Our target is human Toll-like receptor 5 (TLR5): YKYDAYLCFSSKDFTWVQNALLKHLDTQYSDQNRFNLCFEERDFVPGENRIANIQDAIWNSRKIVCLVSRHFLRDGWCLEAFSYAQGRCLSDLNSALIMVVVGSLSQYQLMKHQSIRGFVQKQQYLRWPEDLQDVGWFLHKLSQQI

Our starting nanobody, numbered sequentially along its chain: EVQLVESGGGLVQPGGSLRLSCAASGFTFSTYYMGWFRQAPGQEREFVAMISDSGGYTLYSDSAKGRFTISRDNAKNTVYLQMNSLKPEDTGVYFCAAVEHMYDAEQEYDYWGQGTQVTVSS

Predicted starting complex, target first:
């Protein structure tokens, strides 16, 4: 695989993703970090079809991490990427898709979205901690799943 | 347009109390973490308190613990800071701030108010 993980998130969350995740996980942010990550703002080819870029990122990445926020759920491209990644994971019989919930989204609110409903019903997701004291522990847990 | 408007500042004697308010508009208040910061003359702005979007979690600086209480009213789009047992070192401009997702209480917030002056002197 070209990447350890593709991070799928709404562009409206980019500043948060950069400071909360990329600075701690991505080798291009620090050579002390563990993972070679892929994300749209850095790694997508300008001028190419966005669907093609998403499909290439999913196929070239060992893991797919979807950062499911309010903005993610309102972005049709993010939901399509989730559905496509889910279909590839079922085809490969590998659990390569990691769902991370960010923000105050109840299971009821999440269940409204068909694309993610299977993961939500099985409680197959991580939740970004509301208590800041747990952020370090969460980053370790996420790193173990990647 | 996003607006955060602080009020309730003023002059108070040591040991006194003040209640600051911050009225928010232009965004979905109930999905934002809210924070209070303060800045004394010649010093960097410092974290005072934060409250999660639901109100379920609060965090205070060491100097605010036990004396200040942050709260919010999502129906009124307002966050409050109740300040008790005020000391001269609490003097400064108090700013309200909002951010949608939090990773550090002292992070850069998305929106800032203009501030309200609090002066604690005899």

Every structure and binding effect you will meet here is computed, not measured.

## Step 1: S52D

According to the prediction, S52D makes the binder far worse at holding the target. The serine, in CDR2, rests against target E130 and hydrogen-bonds to it. With aspartate, no reliable binding pose emerges, probably because two negative charges now meet. The starting design remains the current lead.

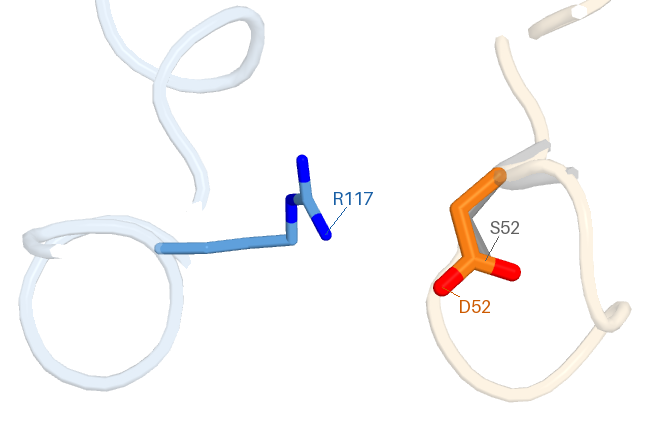
S52D, with the old binder overlaid on the new pose: old side chain gray, new one orange, and target R117 blue. The close-ups each come from a single predicted structure, whose polar contacts are dashed; the text counts only contacts that most of the models share.

## Step 2: M50L

Following M50L, the modelled complex is more stable. This CDR2 methionine has no lasting contact with TLR5, while leucine just grazes target L132. Two leucines make good hydrophobic neighbours, though so light a touch may be only part of the explanation. We carry L50 forward.

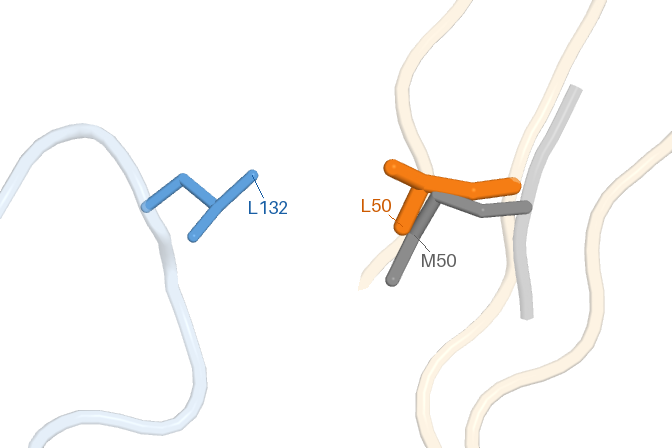
M50L beside target L132.

## Step 3: L50E

Introduced into the current lead, L50E severely impairs predicted binding. We trade that light contact with target L132 for a binder that cannot be placed with any certainty. Presumably a charge is costly in a spot that accepts nonpolar methionine or leucine. We keep leucine.

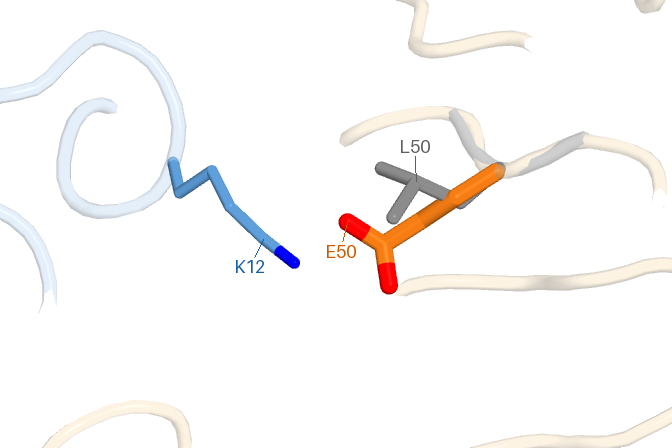
L50E and target K12, with the old binder overlaid on the new pose.

## Step 4: Y57D

Y57D leaves us with a much weaker predicted binder. The CDR2 tyrosine lies against target E130, D131 and L132, whereas the aspartate variant finds no convincing fit. The likely penalty is twofold: we remove a broad ring, and we bring an acid up to two others. Tyrosine stays.

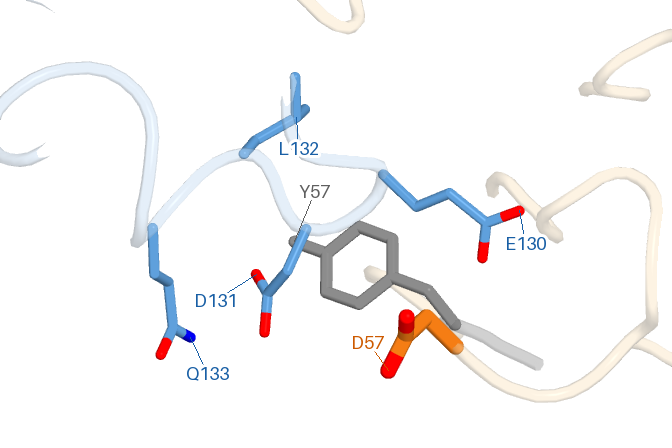
Y57D with target E130, D131, L132 and Q133.

## Step 5: M102Q

If we introduce M102Q, the computed verdict is a large loss of binding. This CDR3 methionine nestles against target L132, and its backbone hydrogen-bonds to target W128. With glutamine, the pose becomes uncertain. Glutamine has the same backbone to offer, so the trouble probably lies in setting a polar amide against leucine. We retain methionine.

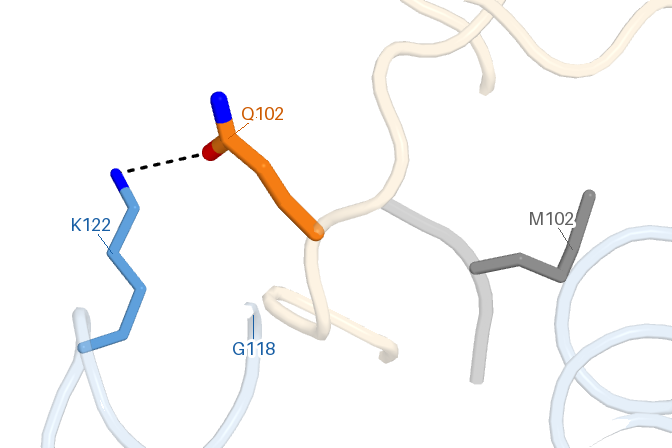
M102Q and target G118 and K122, with the old binder superimposed on the new pose.

## Step 6: Y103F

Y103F yields a binder expected to grip far less firmly than the current lead. In CDR3, Y103 leans on the target helix carrying W16, N19 and A20. Phenylalanine lacks only the hydroxyl, yet gives no dependable pose. That points to a role for the hydroxyl, although the current lead's contacts don't reveal one. We stay with tyrosine.

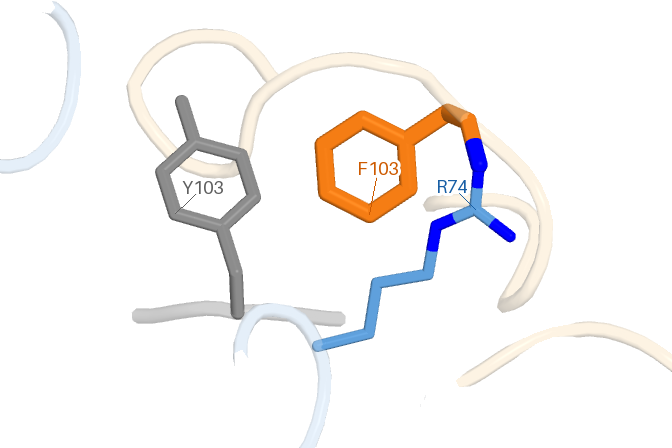
Y103F and target R74, with the old binder overlaid on the new pose.

## Step 7: D53F

The prediction says D53F makes the binder far better at holding TLR5. The CDR2 aspartate hydrogen-bonds to target S104, but also sits near the negative charge of target E130. Phenylalanine gives up that bond and settles against target G103, S104 and E130.

The neighbours respond, too: binder T31 now touches target S104, and binder S54 adds a backbone hydrogen bond to E130. Relieving repulsion and covering more surface plausibly outweigh the lost bond. F53 joins the current lead.

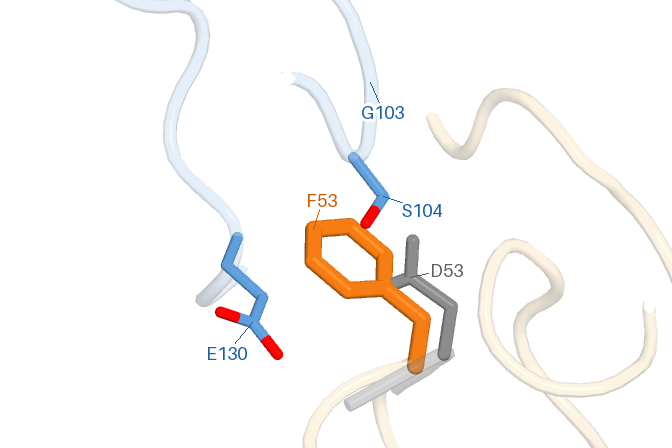
D53F with target G103, S104 and E130.

## Step 8: D104V

After D104V, the computed complex is much less stable. This CDR3 aspartate only brushes target L132, yet with valine the binder has no trustworthy placement. The contacts don't explain so large an effect; perhaps aspartate helps shape the loop. We leave it in place.

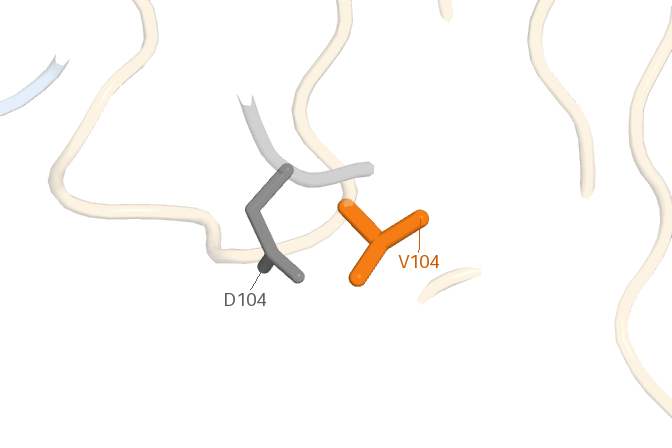
D104V, with the old binder overlaid on the new pose and no target residue near enough to draw.

## Step 9: Y103I

In this binder, Y103I sharply impairs predicted binding. Isoleucine touches the same target residues as tyrosine, W16, N19 and A20, so the partners alone don't tell us why. Recall phenylalanine: neither a bare ring nor a branched hydrocarbon seems able to stand in for the whole tyrosine. Y103 remains.

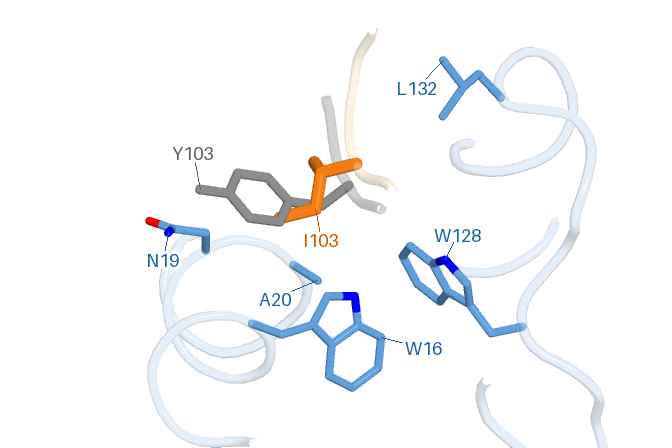
Y103I with target W16, N19, A20, W128 and L132.

## Step 10: H101N

H101N leaves the nanobody a far weaker binder in the prediction. The CDR3 histidine touches target W16 and V102, while asparagine keeps only W16. Binder E100 also loses its hydrogen bond to target H71, and binder Y103 loses contact with W16. A ring here appears to fill space and brace the surrounding loop. We set asparagine aside.

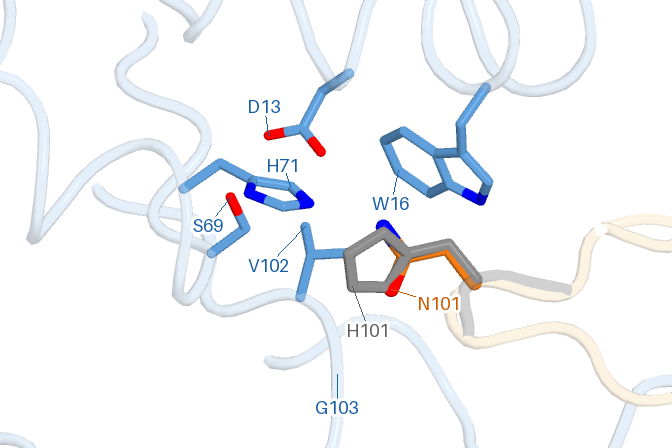
H101N with target D13, W16, S69, H71, V102 and G103.

## Step 11: H101Y

If we make the replacement H101Y, the computed verdict is improved binding. Tyrosine preserves the contacts with target W16 and V102, reaches target S69 and G103, and hydrogen-bonds to the backbone of target R70. Meanwhile, binder E100 exchanges its bond to target H71 for a salt bridge with R70, and binder M102 gains a backbone hydrogen bond to W16.

So we have an order: asparagine, then histidine, then tyrosine. A larger ring with a polar tip seems to fill this site better. We carry Y101 forward.

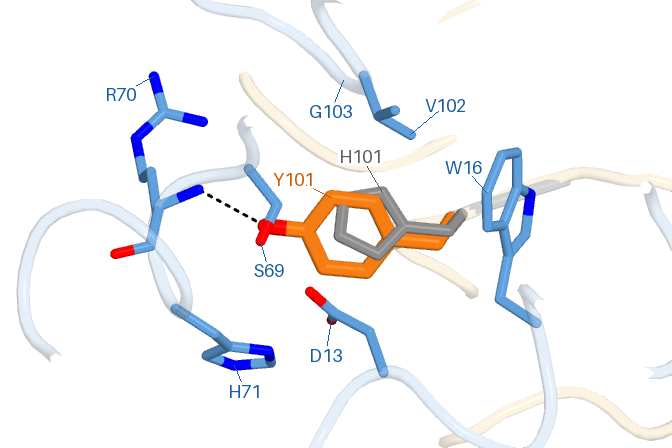
H101Y with target D13, W16, S69, R70, H71, V102 and G103.

## Step 12: S54N

S54N gives a binder predicted to grip less firmly than the current lead. This CDR2 serine hydrogen-bonds to target E130 through both backbone and side chain. Asparagine still touches and bonds to E130, but the backbone bond disappears, as does binder Y101's bond to target R70.

Binder Y57 gains contact with target L132, and binder Y103 a hydrogen bond to target N19, apparently without making up the difference. The bulkier side chain may nudge the binder out of position. Serine stays.

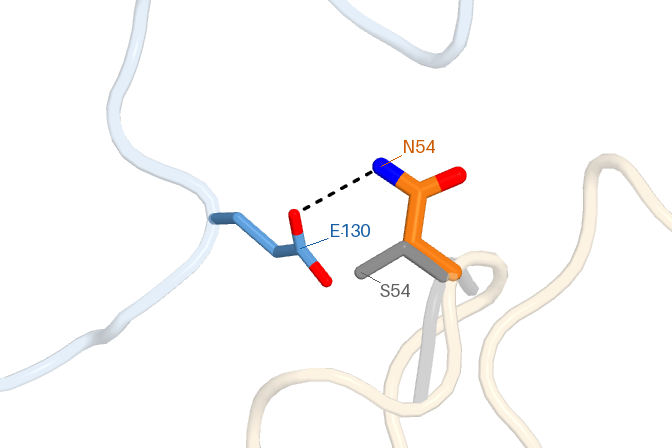
S54N beside target E130.

## Step 13: S52N

By the prediction, S52N makes the binder worse at holding the target. Asparagine maintains a hydrogen bond to target E130 but loses serine's snug fit against it. Binder S54 loses its bonds to that glutamate, and binder Y57 no longer rests on it. Since even a neutral replacement disturbs this cluster, size probably matters here alongside charge. We keep S52.

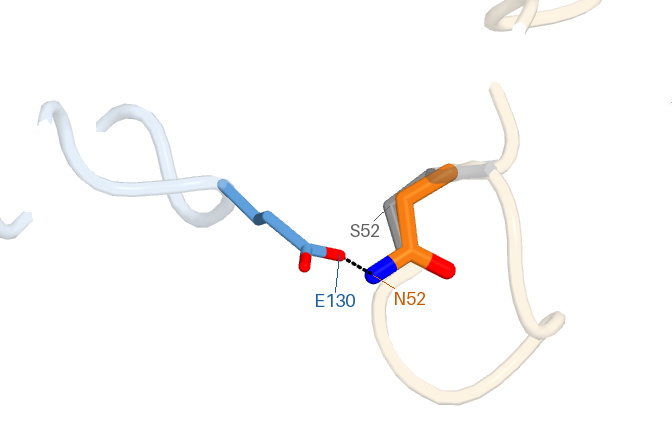
S52N beside target E130.

## Step 14: G56H

Following G56H, the modelled complex is slightly more stable. The CDR2 glycine makes only glancing contact with target E130, and histidine has no consistent target partner, so the contacts leave this small gain unexplained. H56 enters the current lead.

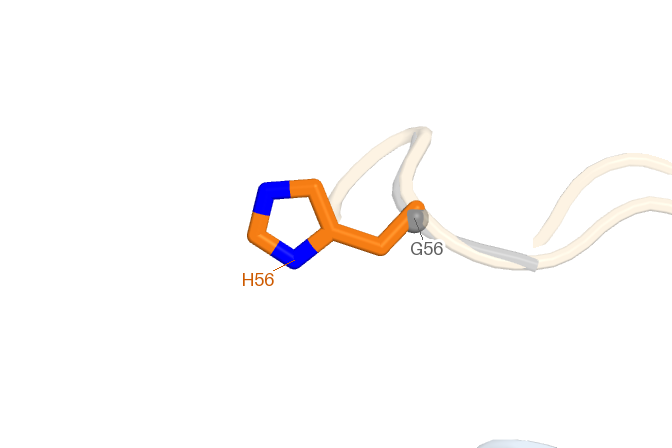
G56H, with no target residue near enough to draw.

## What TLR5 wants from a binder

The best design in our series carries M50L+D53F+G56H+H101Y, and its predicted binding is far better than that of the start, with a confidently modelled interface.

Here is its sequence: EVQLVESGGGLVQPGGSLRLSCAASGFTFSTYYMGWFRQAPGQEREFVALISFSGHYTLYSDSAKGRFTISRDNAKNTVYLQMNSLKPEDTGVYFCAAVEYMYDAEQEYDYWGQGTQVTVSS

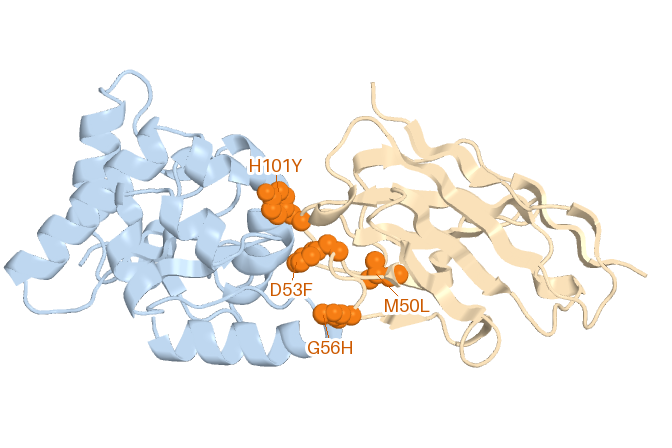
The whole final complex, with TLR5 pale blue, the binder pale orange, and side chains that differ from the start as orange spheres.

What should you take away? In CDR2, the predictions favor surrounding target E130 with uncharged partners: small, hydrogen-bonding serines at binder positions 52 and 54, and aromatic rings at 53 and 57. They prefer leucine at 50 and, marginally, histidine at 56.

In CDR3, they favor tyrosine at 101, spanning target W16, V102 and the R70 backbone, methionine at 102 against target L132, and tyrosine at 103 along the W16 helix. Binder E100 pairs with R70, though no replacement tests its contribution, and binder D104 is worth keeping despite its scant contact.

They advise against acids at binder positions 50, 52, 53 and 57, enlarging either serine, shrinking 101, making 102 polar, or giving up the tyrosine at 103, even for phenylalanine.